# Exploring substitutions in a minibinder against glutamyl-tRNA amidotransferase

Our target is a bacterial glutamyl-tRNA amidotransferase.

Target sequence: MTDCALKLRIQEDMKSTMRAKETVRLGTIRMLLAELKQKEVDERVTLTDIDVINILNKMIKQRRESATQFRNGNRIELAEKEEQEIAQLTHYLPQQLSDAELDKMIQEAIQTTAAKTIKEMGAIMAIIKPKTQGRADMTKVSEKIKDKLK

Starting minibinder: MSLEEMREPVRRAFLEILRRMNVSNPRKQRRLRRVLEYFGEAEEIFEDPGLSVAEVLRRVSRILYRAYRLLLNPDLDEEELDREEEEDRREDRR

Here is the predicted structure of the unmutated complex.
């Protein structure tokens, strides 16, 4: 049995949410735990905290896309429901690294690899990705690296 | 049949429903999310030590039936489901 601290926290929140009778929040937590179970079964894996964070980000992204589509279609109530679920899911994301923290990590990784061109992007990312631990958007990190290497 | 023996077929049924509901637009995504919510609820029911085997079966079967209705009836109204769910909660308190 492998314990994922984030999954355990979500499970405990489900119990407290049931005791508090917070029906809307309970629904969101139920959906989240079901998504985790689906991934565990489909991929035959035990989830890590990073896996859970990736699932959270995927769920949030889907809801942002839906909220935009609902707002474009003038379905404001449905867009607001999507945004409410985003807020509840965001509660479980770790605090994101600041731009200053990311810039420092990138500078250190460039120095460590002696990187001079984007050819070394893979080496730079291999150092950075474990250090971020799901607290950074890797597309944003990649863009920052490209800017620094020009 | 023990609770453990019931649990795996129920999980498999929910996962099959979710796979068959493959969705590409926001309206269908909301229906998929309701099935995900039912799946999570079924897992809670299996974990509730205060429920008899018969009560677990009754509640899980009802939830699974609703999930199949969502899969098979694309026009099923969310308000209708909300009313059914409220009535079930009232019945479960008896």
């Amino acid at each position: 049995m492998t314990d994922c601290a984030l999954k355990l926290r979500i499970q405990e929140d489900m119990k407290s949410t049931m005791r508090a009778k917070e029906t809307v929040r309970l629904g969101t937590i139920r959906m989240l735990l079901a998504e985790l179970k689906q991934k565990e079964v489909d991929e035959r894996v035990t989830l890590t905290d990073i896996d859970v964070i990736n699932i959270l980000n995927k769920m949030i992204k889907q809801r942002r896309e839906s909220a935009t589509q609902f707002r474009n279609g003038n379905r404001i109530e449905l867009a607001e429901k999507e945004e409410q679920e985003i807020a509840q899911l965001t509660h479980y994301l770790p605090q994101q690294l600041s731009d200053a923290e990311l810039d420092k990590m990138i500078q250190e990784a460039i120095q460590t690899t002696a990187a001079k061109t984007i050819k070394e992007m893979g080496a730079i990312m291999a150092i950075i990705k474990p250090k971020t631990q799901g607290r950074a958007d890797m597309t944003k990190v990649s863009e920052k690296i490209k800017d620094k290497l020009k | 049949m023990s609770l453990e023996e019931m649990r795996e077929p129920v999980r498999r049924a929910f996962l099959e429903i979710l796979r068959r509901m493959n969705v590409s637009n926001p309206r269908k995504q909301r229906r998929l999310r309701r099935v995900l919510e039912y799946f999570g609820e079924a897992e809670e029911i299996f974990e509730d030590p205060g429920l008899s085997v018969a009560e677990v079966l009754r509640r899980v079967s009802r939830i699974l039936y609703r999930a199949y209705r969502l899969l098979l009836n694309p026009d099923l109204d969310e308000e209708e489901l909300d009313r059914e769910e409220e009535e079930d909660r009232r019945e479960d308190r008896r």

Every structure and binding effect we discuss is inferred by computation, not observed in an experiment.

## Step 1: G40V+E43D

We begin with G40V+E43D in the binder, and the pair is computed to be strongly unfavorable. In the starting design, G40 on helix 2 just grazes the target's R30 and A34, while E43 has no consistent partner. With both substituted, the binder cannot be placed with confidence. A branched valine may need room that glycine does not, but we cannot separate its effect from the aspartate's. The starting design remains the running best.

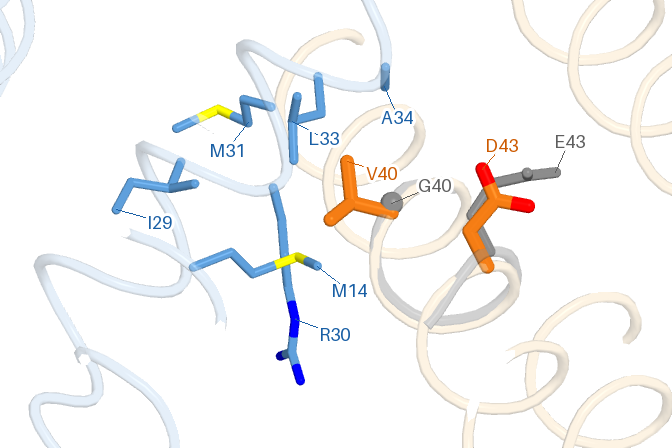
G40V+E43D is laid onto the earlier pose, with old side chains in gray, new ones in orange, and target residues, including R30, M31 and A34, in blue. Each close-up shows one of several predicted models, with close polar atoms joined by dashes; the text counts only contacts that most of the models share.

## Step 2: R30K+E78R

Next comes R30K+E78R, which is computed to be unfavorable. The binder's R30, on helix 2, rests against the target's F70 and L78, close to the similarly charged K81. Lysine holds no lasting contact, and the binder settles differently. Binder position 78, on helix 4, is disengaged either way. Arginine's broad, flat tip may suit that hydrophobic patch better, although either substitution could be responsible. We keep neither.

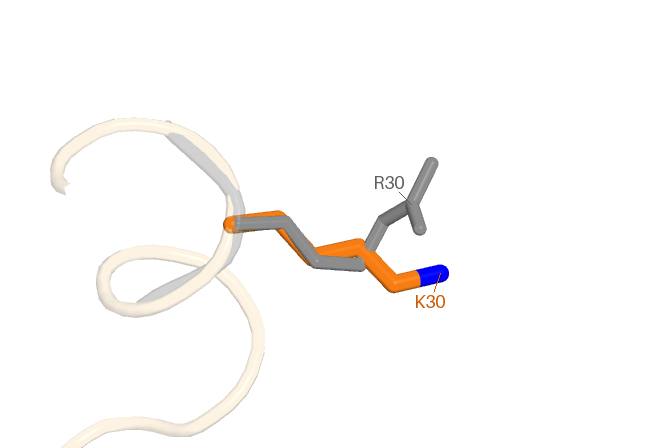
R30K is shown with the old binder laid onto the new pose.

## Step 3: R33D+E37Q

R33D+E37Q is computed to be roughly neutral. Yet look at how much changes along helix 2. R33 lies against the target's M31 and R63 and forms a salt bridge with E82, while E37 sits against the target's G27 and R30. Afterward the pose is different, D33 has no regular partner, and Q37 only brushes the target's R75. These contacts do not explain why the design holds level. With no gain, the running best stands.

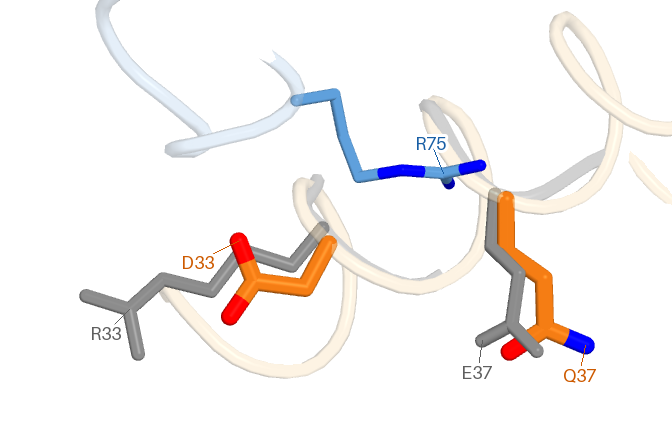
R33D+E37Q appears with target R75, the old binder overlaid on the new pose.

## Step 4: F39Y

Now we try F39Y alone, and it is computed to be highly unfavorable. F39, on helix 2, sets its ring against the target's A34 and K37; with tyrosine, no reliable pose emerges. The chemical difference is just a hydroxyl group. Perhaps it is too bulky or too polar for a surface made of alanine and the hydrocarbon stem of lysine. Phenylalanine stays.

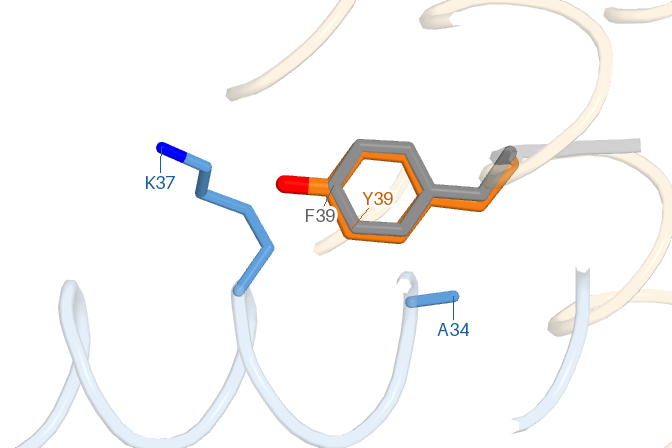
F39Y is shown beside target A34 and K37.

## Step 5: R30Q+E44D

For R30Q+E44D, the effect is computed to be strongly unfavorable. These residues hold opposite ends of the contact along helix 2. The binder's R30 covers target F70 and L78, while its E44 meets target M14 and M18 and forms a salt bridge with the target's own R30. The variant has no trustworthy placement. Aspartate may fall short of that bridge, or glutamine may be a poor replacement for arginine, and we cannot tell which matters. Both are dropped.

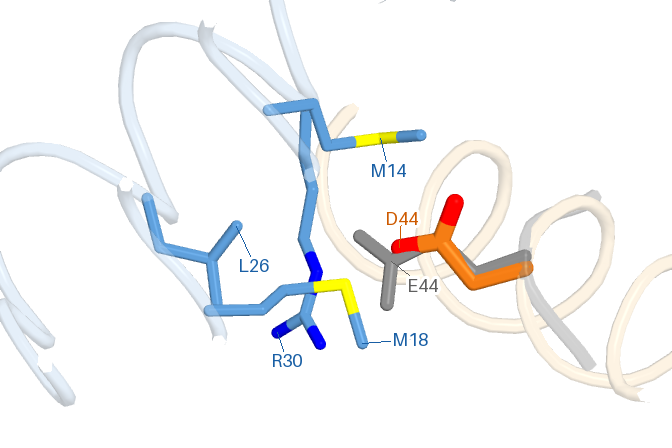
E44D is laid onto the earlier pose among target M14, M18, L26 and R30.

## Step 6: L36A+E41N

The combination L36A+E41N is computed to be unfavorable by a wide margin. In the middle of helix 2, L36 nestles among the target's M31, A34 and E35, and further along, E41 pairs with the target's R30. Once they change, the binder's position becomes uncertain. Alanine removes hydrophobic bulk and asparagine removes a charge, so either loss could plausibly account for the result. We still have the starting design.

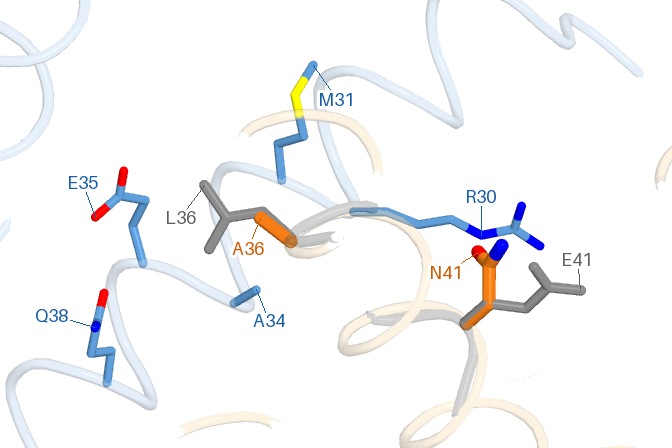
L36A+E41N is superimposed on the earlier pose, with target R30, M31, A34, E35 and Q38.

## Step 7: R27D

R27D, a charge reversal early in helix 2, is computed to be strongly favorable. The arginine has no dependable contact with the target. The aspartate lies against target F70 and forms a salt bridge with R75, in a target loop. The likely explanation is that a negative side chain complements a positive neighbor that arginine could only repel. Elsewhere, the binder's E41 loses its salt bridge to target R30, and the design advances despite that. We carry R27D forward in the new running best.

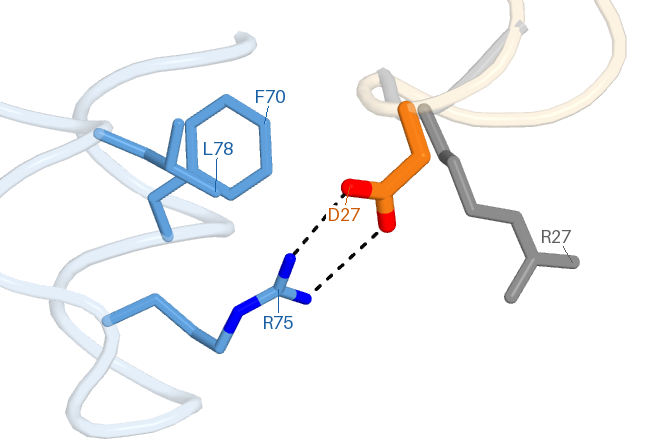
R27D is shown with target F70, R75 and L78.

## Step 8: G40V+E43D

We return to G40V+E43D, now with D27 present, and it is computed to be very unfavorable. Beforehand, the binder's G40 skims target R30 and A34, and its E43 lightly touches target K37. Afterward there is no dependable pose. Whatever this pair disturbs, possibly the close approach that glycine allows, D27 does not compensate. We leave the pair behind.

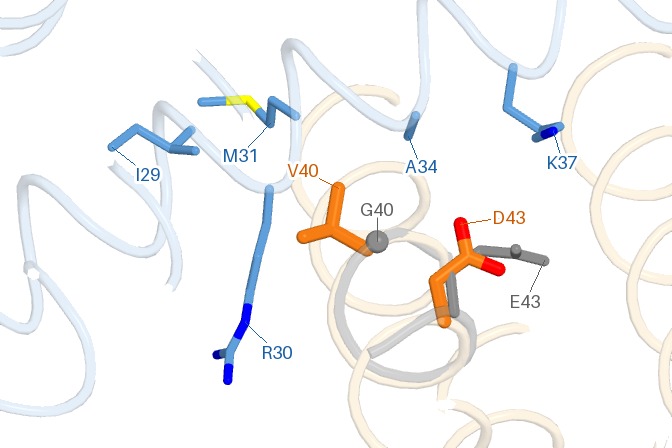
G40V+E43D is placed on the earlier pose near target R30, M31, A34 and K37.

## Step 9: D27S

What about D27S? It is computed to be unfavorable. Serine is small and polar but uncharged, and it maintains neither the salt bridge to target R75 nor the contact with F70. This suggests that the benefit of aspartate goes beyond removing an arginine, and that the carboxylate itself contributes. The running best keeps D27.

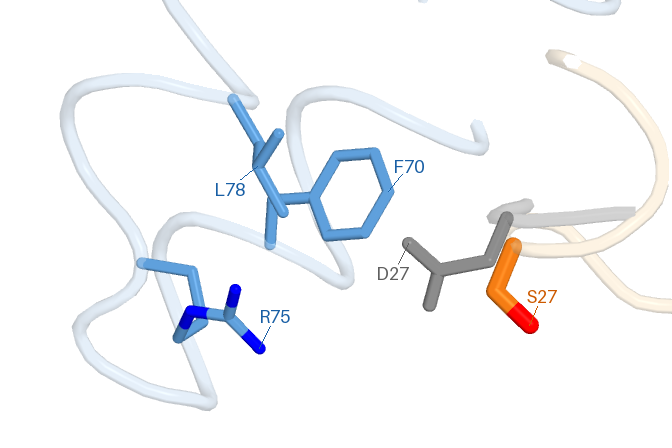
D27S appears alongside target F70, R75 and L78.

## Step 10: R33D+E37Q

Applied to the current running best, R33D+E37Q is computed to be strongly unfavorable. Here the binder's R33 bridges to target E82 and E85 while lying against M31 and R63, and its E37 rests on target G27. In the variant the pose changes, D33 disengages, and Q37 makes only glancing contact with target R75.

Recall that this same pair is neutral in step 3. One reading is that leaving the original pose costs more once D27 has improved it. We do not adopt the pair.

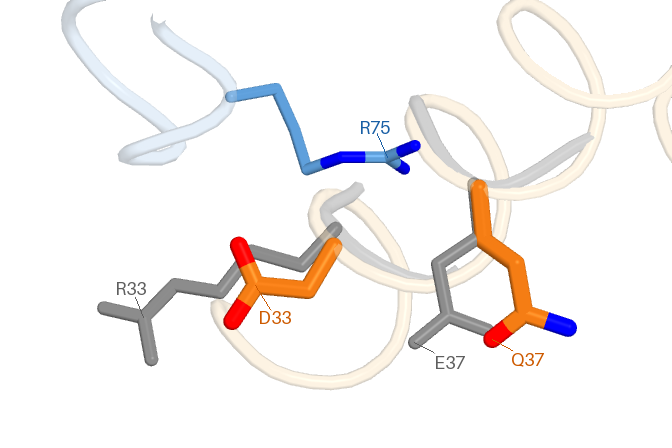
R33D+E37Q is drawn with target R75, the old binder superimposed on the new pose.

## Step 11: Q29N

The substitution Q29N is computed to be highly unfavorable. Q29, on helix 2, makes a hydrogen bond to the target's S66. Asparagine offers the same amide on a chain shorter by one carbon, and it finds no stable contact, probably for lack of reach. The neighboring binder residue R30 also loses the salt bridge it makes to target E82 in the running best, so the cost may extend beyond the hydrogen bond. We retain glutamine.

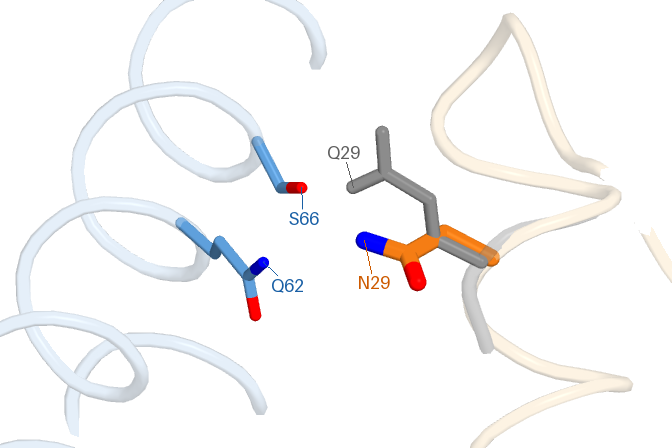
Q29N is shown next to target Q62 and S66.

## Step 12: R33E

With R33E, the change is computed to be strongly unfavorable. Arginine's contacts with target M31 and R63 disappear, along with its salt bridges to E82 and E85, and the binder adopts another pose. Both acids tried at this position have now come with a changed pose. A reasonable inference is that the target's glutamates repel a negative side chain here. R33 stays.

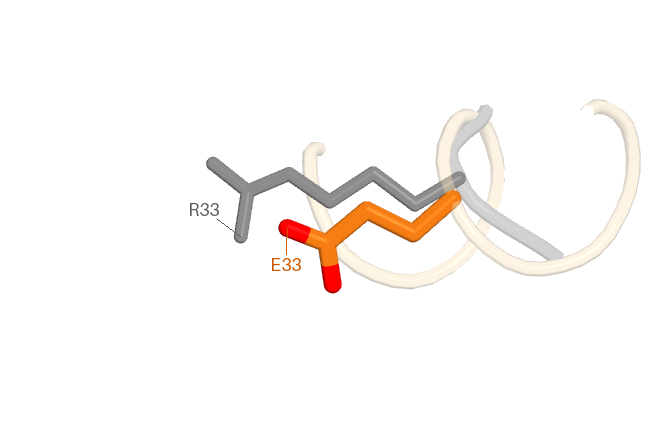
R33E is drawn with the old binder overlaid on the new pose.

## Step 13: L32K+E37Q

Our next pair, L32K+E37Q, is computed to be favorable. Both sit on helix 2. Position 32 has no persistent target contact as either leucine or lysine. At position 37, glutamine keeps the contact with target G27 and adds M31.

A neutral amide may sit more comfortably than a charge against that nonpolar surface, while lysine may suit a position outside the interface. The contacts point toward Q37, but neither substitution is tested alone. Both go into the new running best.

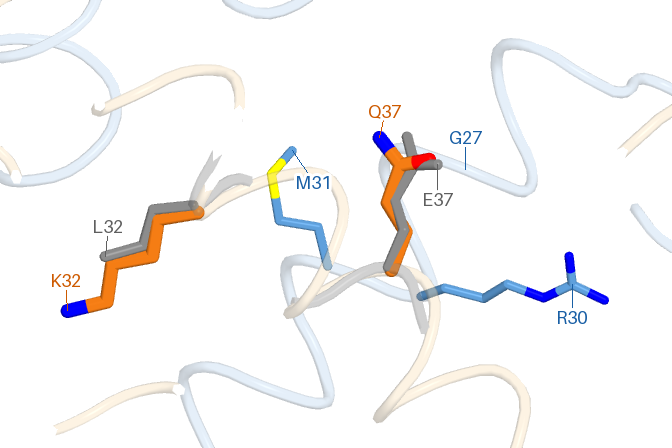
L32K+E37Q is shown with target G27, R30 and M31.

## Step 14: R33N

R33N is computed to be about neutral. Asparagine still touches target M31 but gives up the salt bridges to E82 and E85, and the binder's Q29 loses its hydrogen bond to target S66. It also removes a positive charge from beside target R63, which may offset those losses.

This refines two earlier lessons. Position 33 seems to need freedom from negative charge more than it needs arginine, and the missing hydrogen bond alone may not explain Q29N. The running best is unchanged.

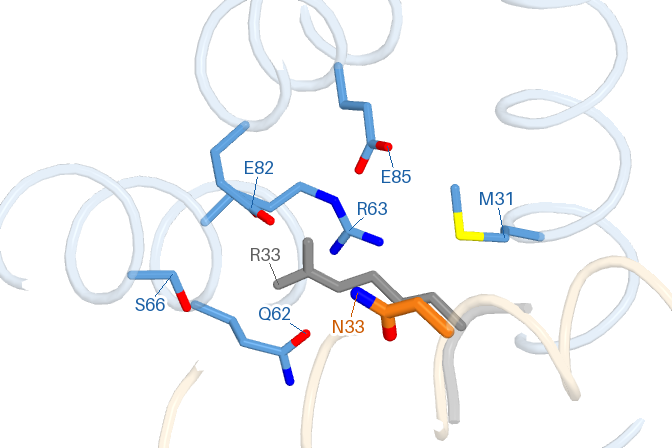
R33N appears among target M31, R63, S66, E82 and E85.

## Step 15: L18R

Moving to helix 1, we try L18R, which is computed to be unfavorable. Leucine scarcely reaches the target's Q38, whereas arginine lies against it and makes a hydrogen bond. The binder's R11 and L36 also gain contacts, with target V41 and Q38 respectively.

But there are costs. Binder R12 comes near the like charge of target R44, and along helix 2, R30 loses its packing against target K81, R33 its bridge to target E85, and Q37 its contact with target G27. The local gain appears to be outweighed by these wider changes, and we keep leucine.

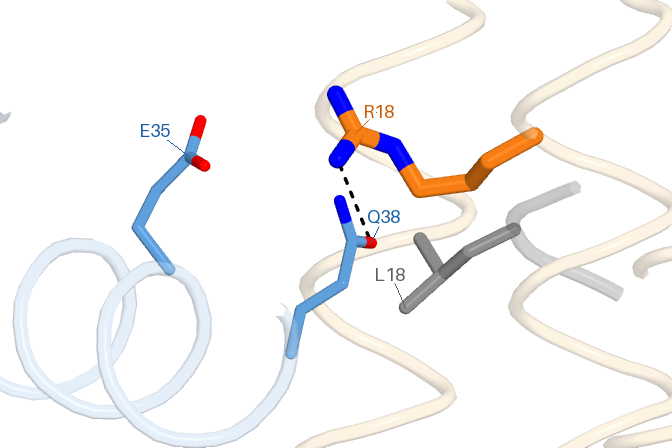
L18R is shown beside target E35 and Q38.

## Step 16: R19M+R30K

Taken together, R19M+R30K is computed to be very unfavorable. R19, on helix 1, forms a salt bridge with target D42 that uncharged methionine cannot make. At binder position 30, lysine still meets target F70 and L78 but loses the contact with K81 and the bridge to E82. The binder's R33 also lets go of target E85. Positive charge alone thus seems insufficient to reproduce arginine's contacts at position 30, though we cannot divide the penalty between the substitutions. Both arginines remain.

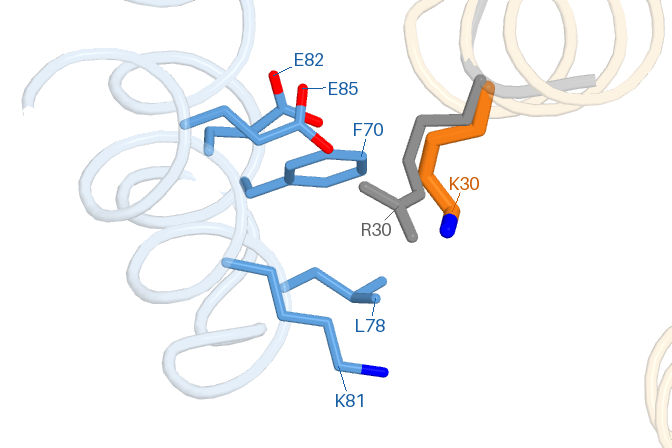
R30K is drawn with target F70, L78, K81, E82 and E85.

## Step 17: R19I+F39L

We turn to R19I+F39L, and this pair is computed to be unfavorable. Isoleucine forfeits the salt bridge to target D42. Leucine at position 39 keeps target A34 but no longer reaches K37. Elsewhere, binder L15 loses target V41, while binder R30 gains packing against target E82. The lost bridge, the smaller hydrophobic side chain, or both may be responsible. Neither substitution is kept.

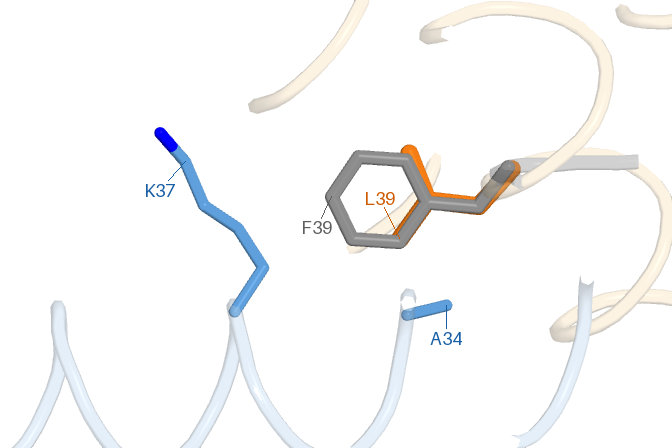
F39L appears next to target A34 and K37.

## The design with R27D+L32K+E37Q

The overall best is the design from step 13, carrying R27D+L32K+E37Q. Relative to the start, this set is computed to be strongly favorable, and the interface is predicted with confidence.

Final sequence: MSLEEMREPVRRAFLEILRRMNVSNPDKQRRKRRVLQYFGEAEEIFEDPGLSVAEVLRRVSRILYRAYRLLLNPDLDEEELDREEEEDRREDRR

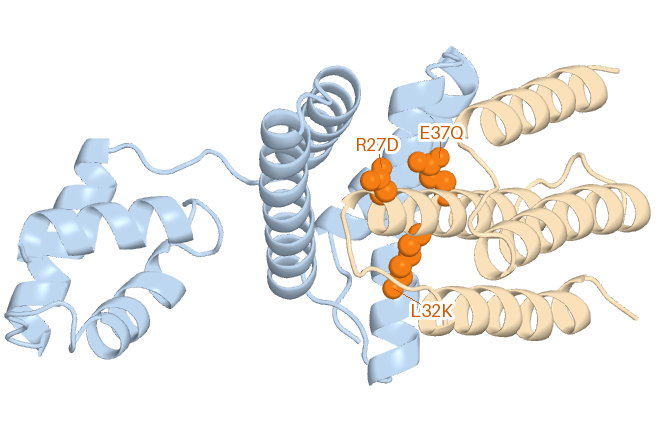
The whole final complex has the target in pale blue and the binder in pale orange, with the R27D+L32K+E37Q side chains as orange spheres.

## What this target wants from a binder

The predictions favor an interface carried mainly by helix 2. Near its beginning, they favor aspartate at 27 to pair with target R75, our clearest single gain, and glutamine's reach at 29 toward target Q62 and S66. P26 and R30 of the binder cover the patch around target F70. Arginine looks preferable at 30, although it is only ever replaced as part of a pair. At 33, either arginine or neutral asparagine serves against target M31.

Further along, the favored design sets L36 and Q37 against target M31, with Q37 accompanied by K32, and puts phenylalanine at 39 against target A34 and K37. Paired substitutions suggest keeping bulk at 36, a tiny residue at 40, and a full-length glutamate at 44 for target R30. Helix 1 adds R11 against target K37, L15 against target Q38 and V41, and a positive R19 opposite target D42.

The predictions argue against an acid at 33, a shorter amide at 29, tyrosine at 39 and arginine at 18. They also favor judging each substitution across the whole interface, because a new hydrogen bond in one place can come with lost contacts in another.